# Design review: a minibinder for an HPt domain-containing protein

The target is an HPt domain-containing protein from Rhodobacterales.

Target sequence: MTALTKHVDIAIRGVRDRFLDRLGERCLEIETLMLAVDDRRPEQRLIKEIAMRAHKTAGISPTLGFKDLGEIALRVESRLSDYVSAGDWPACRQMIEELLDQMEAALDQTL

Starting binder sequence: NFVRLFSFKIPTKEDAEDLITALKKIKDSGEIKFKVTKENGEVKIMSVKEAIDYLIELRKKLANQ

A model of the two together, with the target as the first chain:
Amino acid sequence: MTALTKHVDIAIRGVRDRFLDRLGERCLEIETLMLAVDDRRPEQRLIKEIAMRAHKTAGISPTLGFKDLGEIALRVESRLSDYVSAGDWPACRQMIEELLDQMEAALDQTL
Amino acid sequence: NFVRLFSFKIPTKEDAEDLITALKKIKDSGEIKFKVTKENGEVKIMSVKEAIDYLIELRKKLANQ
């Protein structure tokens, strides 16, 4: 009964492991970008770098069983694409921190 | 019997290649289906072969960018 599900899970285990390796690197990169952002004058360049990494996280996450991660990653990408001015940044920062929490949760599930 | 596979937005070329390689290892008599969300939001039920074909086309799109 569950043999077909296990067969598929085994087949994609390597994809999941490689995704998690890249996710760990991506999480550190986003943290570094967040430290570089000047909260009073957030640079658009840095915000776009964070959005790109959210985009890359969102794409395959649900396929690999990380539904919550995929959902927050899409919301972050969308929110940052709508970024207009420094007044928007506190809300953006909060959502990015939520993304980081979900990235850490996904990495922790494999330990 | 129903296994869910979502593809939305544009996965990286590396993720697409990894998935193609993995799905080709599945020996399937037609009992395995994937639920796939396409870039336009359309949800489609795909066989293993259809999912592989979709990923190959997506990889071509990513390689051209």

All structures and changes in binding described here are computed predictions, not measurements.

## Ile10Asn

Ile10, in a binder loop, only grazes the target's His55. Mutating it to asparagine has a positive predicted effect, and this design replaces the starting one as the running best.

Asn10 rests more fully against His55, and binder Glu14 now lies against target Arg22, already its salt-bridge partner. A polar amide may suit the space beside the histidine better than a branched hydrocarbon does.

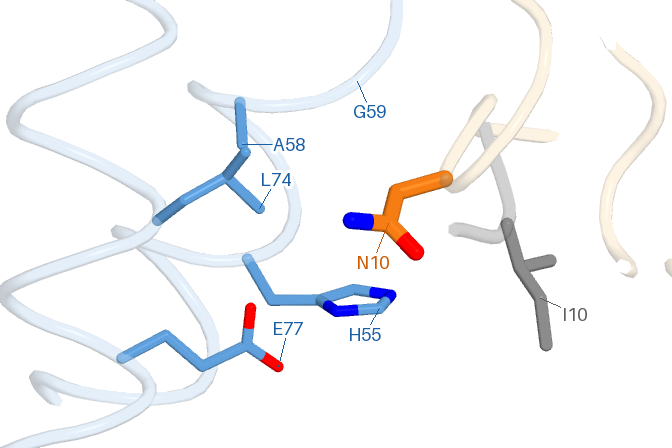
Ile10Asn near target His55, Gly59 and Leu74, with the old side chain gray, the new one orange and target residues blue. Only one of the repeated predictions is pictured each time, with dashes for its possible hydrogen bonds; the text goes by what most predictions agree on, which may be fewer bonds.

## Lys27Leu

The binder's loop residue Lys27, in light contact with target His7, becomes leucine. The predicted effect is negative, so lysine stays.

Leu27 finds no lasting partner, and binder Ile26 loses its contact with target Val8. A hydrophobic side chain here may shift the loop without offering anything in return.

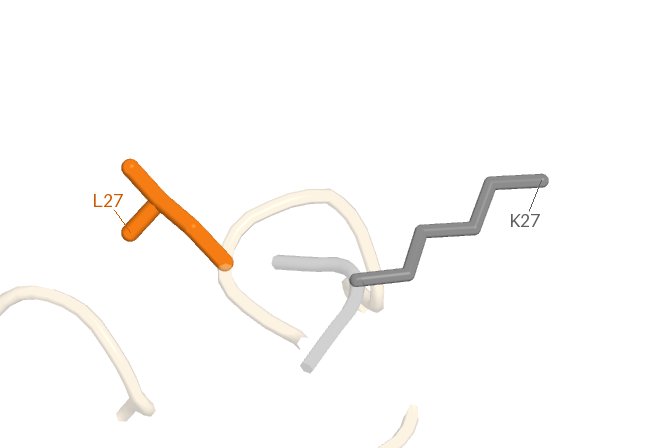
Lys27Leu, with no target residue near enough to be drawn.

## Ala22Gly

Ala22 sits in the binder's first helix, against target Ile12. With glycine in its place, the predicted effect is negative and the mutation is dropped.

Gly22 merely brushes target Ala11. Removing the methyl group probably leaves a gap at the interface, and glycine also tends to destabilize helices.

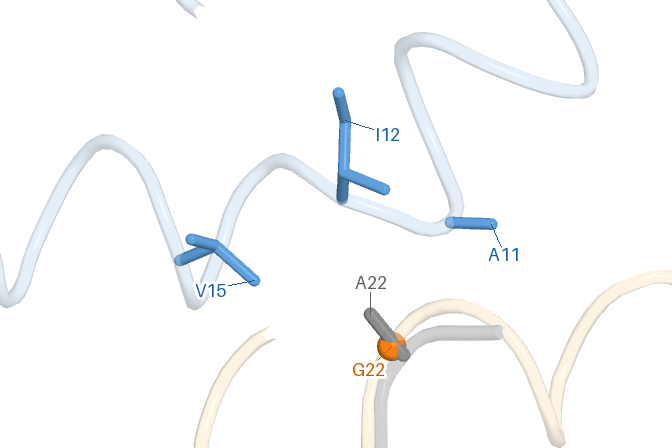
Ala22Gly beside target Ala11, Ile12 and Val15.

## Ile26Asn

This step puts asparagine in place of binder Ile26, a loop residue touching target His7, Val8 and Ala11. The predicted effect is strongly negative, and the running best is unchanged.

The mutant cannot be placed reliably on the target, so its contacts are unknown. A likely cause is that an amide gives up water against this largely nonpolar patch and gets little back.

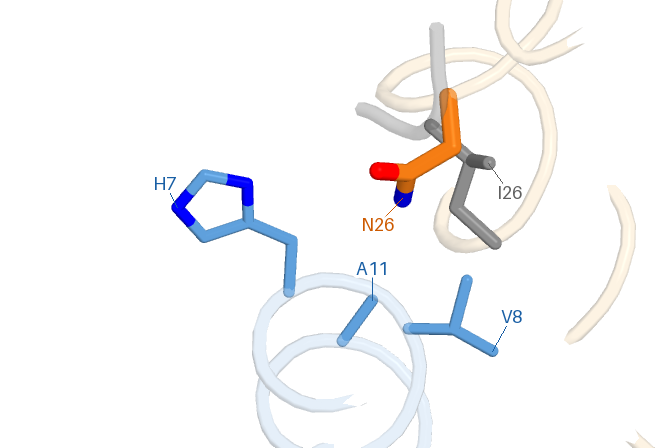
Ile26Asn with target His7, Val8 and Ala11.

## Lys9Arg

Binder Lys9, a loop residue with no persistent target contact, changes to arginine. Here the predicted effect is positive, and Arg9 joins Asn10 in the running best.

Arg9 lies against target Leu74, and its backbone hydrogen-bonds to that of target Gly59. In the adjoining binder strand, Phe6 reaches target Val8 and Ser7 gains a main-chain hydrogen bond with target Thr63. Since the charge is unchanged, the benefit may come from arginine's longer reach and flat guanidinium group helping to seat the whole segment.

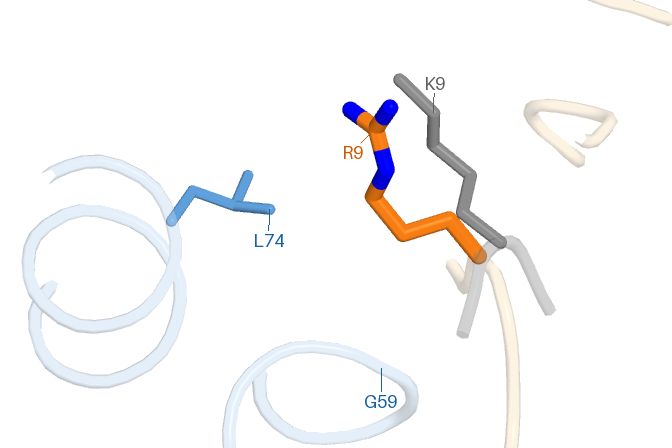
Lys9Arg alongside target Gly59 and Leu74.

## Phe6Glu

Phe6, on the binder's first strand, contacts target Val8 and Thr63. Glutamate at this position gives a negative predicted effect and is not kept.

Glu6 retains only a faint contact with Thr63. The salt bridge from binder Arg4 to target Asp9 disappears, as does the main-chain bond between binder Ser7 and target Thr63. A carboxylate is probably a poor substitute for a ring that covers nonpolar surface.

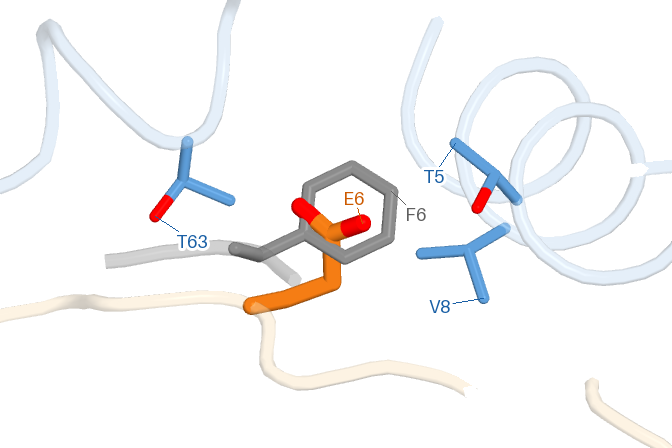
Phe6Glu near target Thr5, Val8 and Thr63.

## Leu19Phe

In the binder's first helix, Leu19 rests on target Val15 and Ile60. Enlarging it to phenylalanine makes the predicted effect negative, and leucine remains.

Phe19 keeps those partners and adds target Thr63. However, binder Phe6 leaves target Val8, and binder Ser7 and Arg9 lose their main-chain bonds to target Thr63 and Gly59. The larger ring appears to push the neighboring strand out of position.

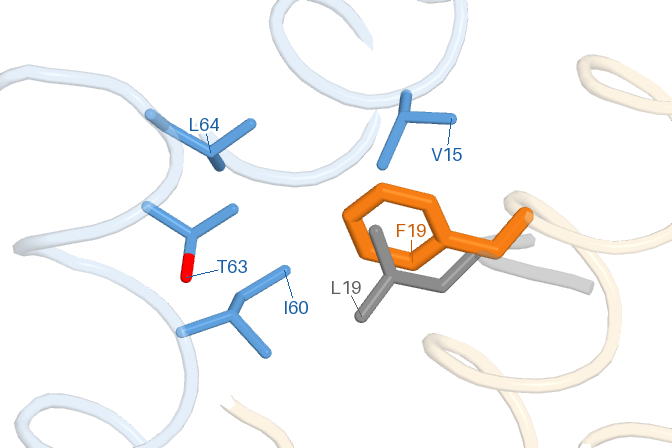
Leu19Phe among target Val15, Ile60, Thr63 and Leu64.

## Phe6Ser

Serine now replaces binder Phe6, the strand residue touching target Val8 and Thr63. The result is a large negative predicted effect, so phenylalanine stays.

Ser6 reaches Thr63 but not Val8. New contacts from binder Val3 to target Leu4 and Thr5, and from binder Ala22 to target Ile12, do not compensate. Together with Phe6Glu, this suggests that hydrophobic cover for target Val8 matters, though the contacts do not explain why serine fares worse than glutamate.

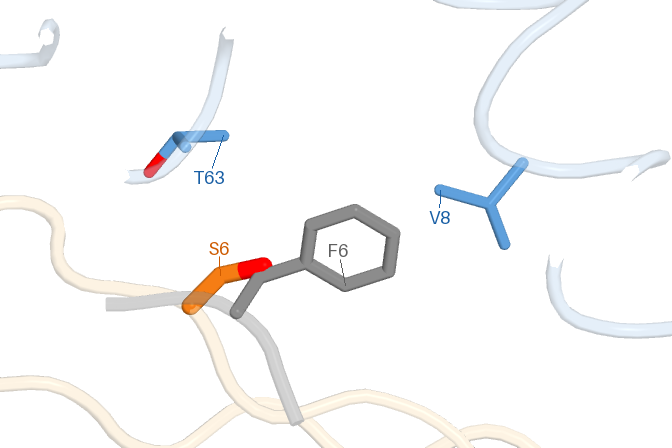
Phe6Ser with target Val8 and Thr63.

## Arg9Tyr

Binder Arg9, which touches target Leu74 and bonds through its backbone to target Gly59, is mutated to tyrosine. The predicted effect is negative, and arginine is carried forward.

Tyr9 preserves these interactions, while binder Leu19 loses contact with target Val15. The local contacts offer no clear explanation. With lysine also behind arginine, this position may favor positive charge combined with a flat end group.

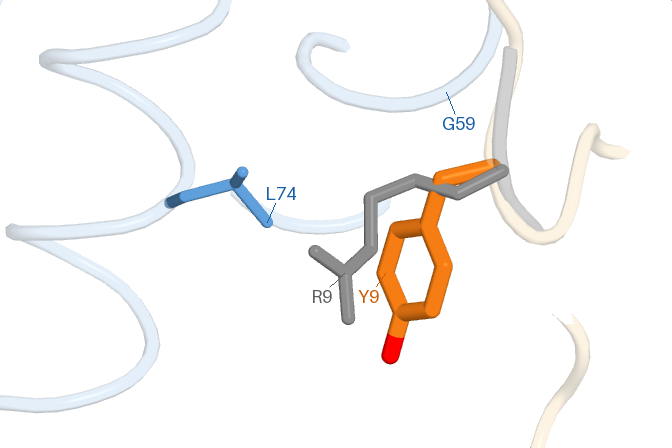
Arg9Tyr next to target Gly59 and Leu74.

## Ser7Thr

Ser7, on the binder's first strand, hydrogen-bonds to target Thr63, including backbone to backbone. For threonine the predicted effect is negative, leaving serine in the running best.

Thr7 still hydrogen-bonds to Thr63, but the link between the main chains is gone, and binder Phe2 picks up target Leu4. The added methyl group may keep the backbones from approaching closely.

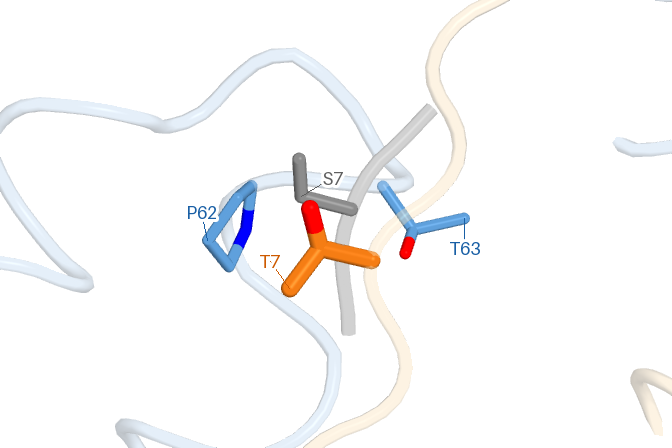
Ser7Thr beside target Pro62 and Thr63.

## Asp18Glu

From the binder's first helix, Asp18 lies against target Val15 and Arg18 and forms salt bridges with target Arg18 and Arg22. Lengthening it to glutamate has a strongly negative predicted effect, and aspartate is retained.

Glu18 has the same partners, so the contacts do not account for the drop. One possibility is that the extra methylene makes the salt-bridge geometry less favorable.

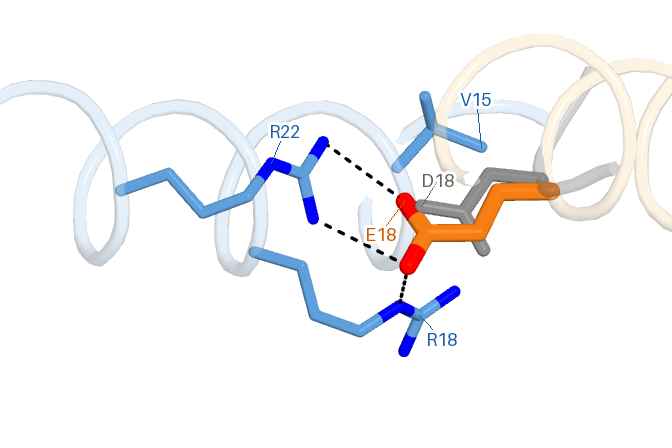
Asp18Glu with target Val15, Arg18 and Arg22.

## Asn10Gly

This step changes binder Asn10, the loop residue against target His55, to glycine. Its predicted effect is negative, and asparagine keeps its place.

Gly10 only skims target His55, Lys56 and Gly59. Binder Phe6 and Phe8 lose target Val8 and Ile60 respectively, while binder Ser7 gains target Pro62 but loses its main-chain bond to target Thr63. A more flexible loop plausibly loosens the strand before it.

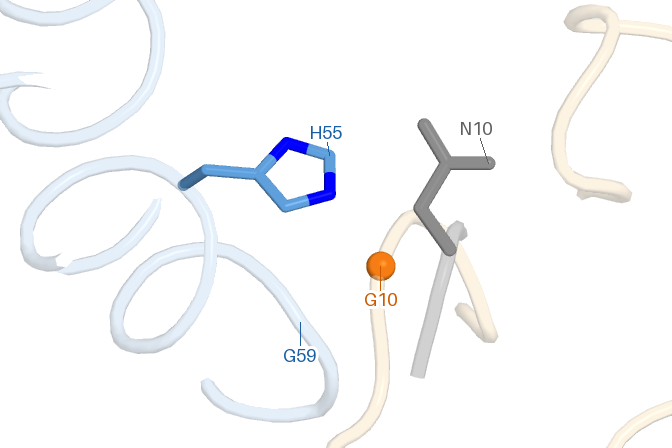
Asn10Gly near target His55 and Gly59.

## Asp15Met

Asp15, in the binder's first helix, makes a salt bridge with target Arg22 and touches target Ile60. When it becomes methionine, the predicted effect is negative by a wide margin, and the mutation is discarded.

No dependable model of the complex emerges. Methionine is longer and uncharged, so the loss of the salt bridge, perhaps with some crowding, is the likely cause.

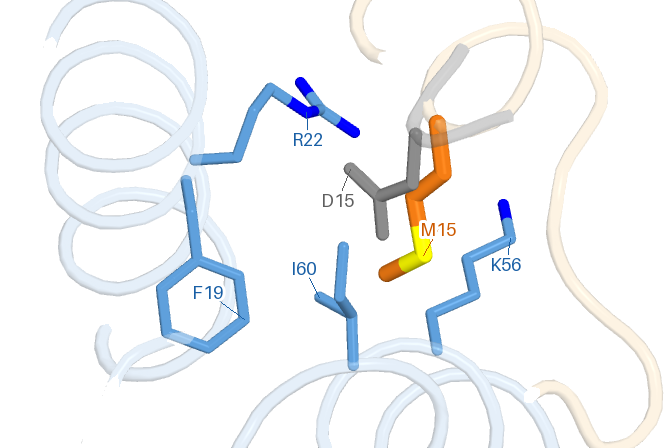
Asp15Met among target Phe19, Arg22, Lys56 and Ile60.

## Phe8Trp

Tryptophan replaces Phe8, which meets target Ile60 from the binder's first strand. The predicted effect comes out negative, and the running best stands.

Trp8 still meets Ile60, and binder Asn10 gains a hydrogen bond to target His55, but binder Phe6 comes away from target Val8. As with Leu19Phe, extra bulk near target Ile60 seems to disturb the strand.

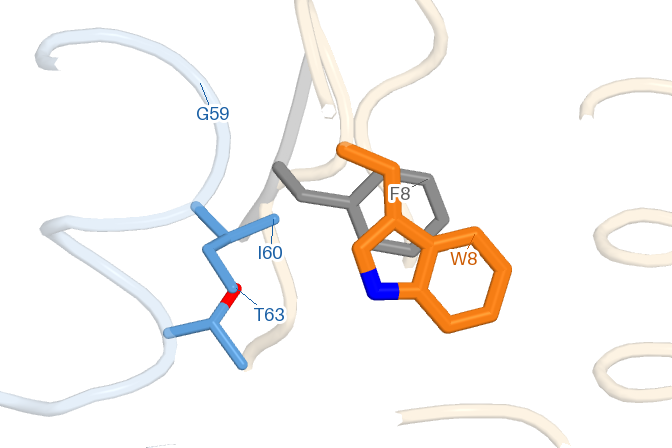
Phe8Trp with target Gly59, Ile60 and Thr63.

## Ile26Val

In the running best, the binder's loop residue Ile26 contacts target Val8 and Ala11. Shortening it to valine yields a positive predicted effect, and Val26 is carried forward with Arg9 and Asn10.

Val26 sits against target His7 and Val8. Binder Val3 and Ile32 gain contact with target Thr5, and binder Ala22 with target Ile12. Unlike asparagine, valine keeps the position hydrophobic, and its smaller size may let neighboring residues settle closer.

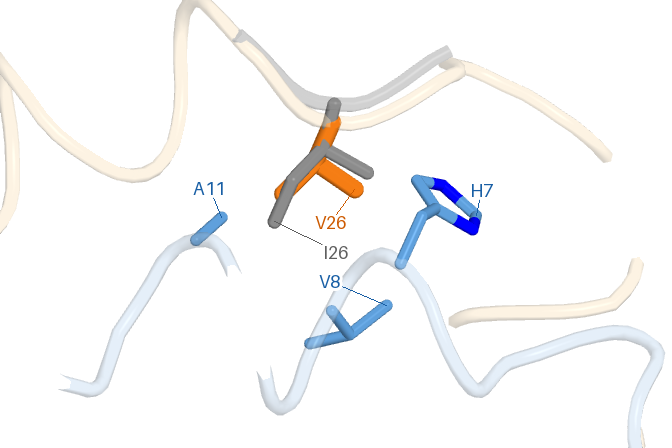
Ile26Val beside target His7, Val8 and Ala11.

## Gly30Lys

Gly30, in a binder loop and without a regular partner on the target, becomes lysine. The predicted effect is negative, so glycine stays.

Lys30 does not engage the target either. Binder Ala22 shifts from target Ile12 to Ala11, binder Val3 leaves target Thr5, and binder Lys27 loses its backbone hydrogen bond to target His7. Glycine may permit a loop shape that supports those contacts.

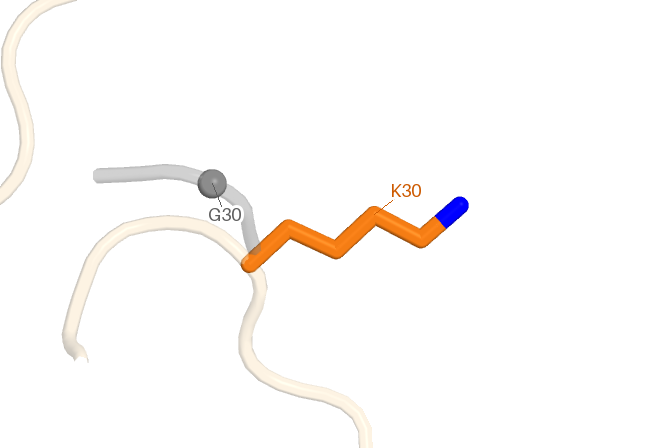
Gly30Lys, with no target residue within drawing distance.

## The resulting design: Lys9Arg, Ile10Asn and Ile26Val

The best design overall carries these three mutations. Relative to the start, their combined predicted effect is strongly positive, and the interface is modelled with confidence.

Final binder sequence: NFVRLFSFRNPTKEDAEDLITALKKVKDSGEIKFKVTKENGEVKIMSVKEAIDYLIELRKKLANQ

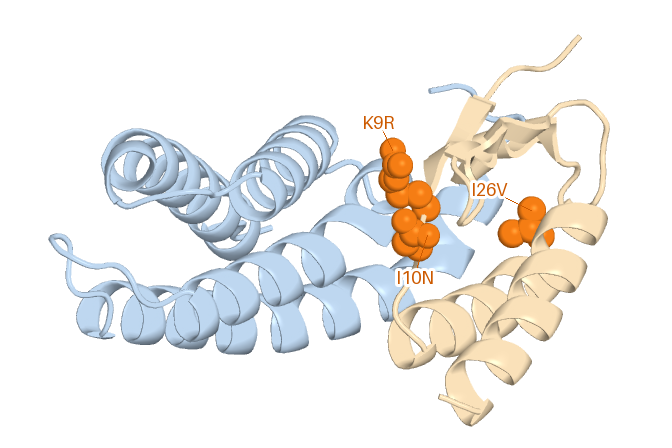
The final complex, with the target pale blue, the binder pale orange and the side chains from Lys9Arg, Ile10Asn and Ile26Val as orange spheres.

## What this target wants from a binder

The predictions favor short acidic side chains facing the target's arginines: binder Asp15 against target Arg22, and binder Asp18 against target Arg18 and Arg22. Methionine at 15 or even glutamate at 18 costs a great deal of predicted binding.

On the nonpolar surface, they favor hydrophobic side chains of closely matched size. Binder Phe6 and Val26 cover target Val8, binder Phe8 and Leu19 cover target Ile60, and binder Ala22 meets target Ile12. Polar replacements at binder positions 6 and 26, added bulk at 8 and 19, and glycine at 22 are all disfavored.

Along the binder's first strand and the following loop, the models prefer Ser7 and Arg9, whose backbones pair with target Thr63 and Gly59, and binder Asn10 beside target His55. Threonine at 7, lysine or tyrosine at 9, and isoleucine or glycine at 10 do less well. Binder Lys27 and Gly30 are also preferred over leucine and lysine respectively, which suggests that loop residues with little direct contact can still help hold their neighbors against the target.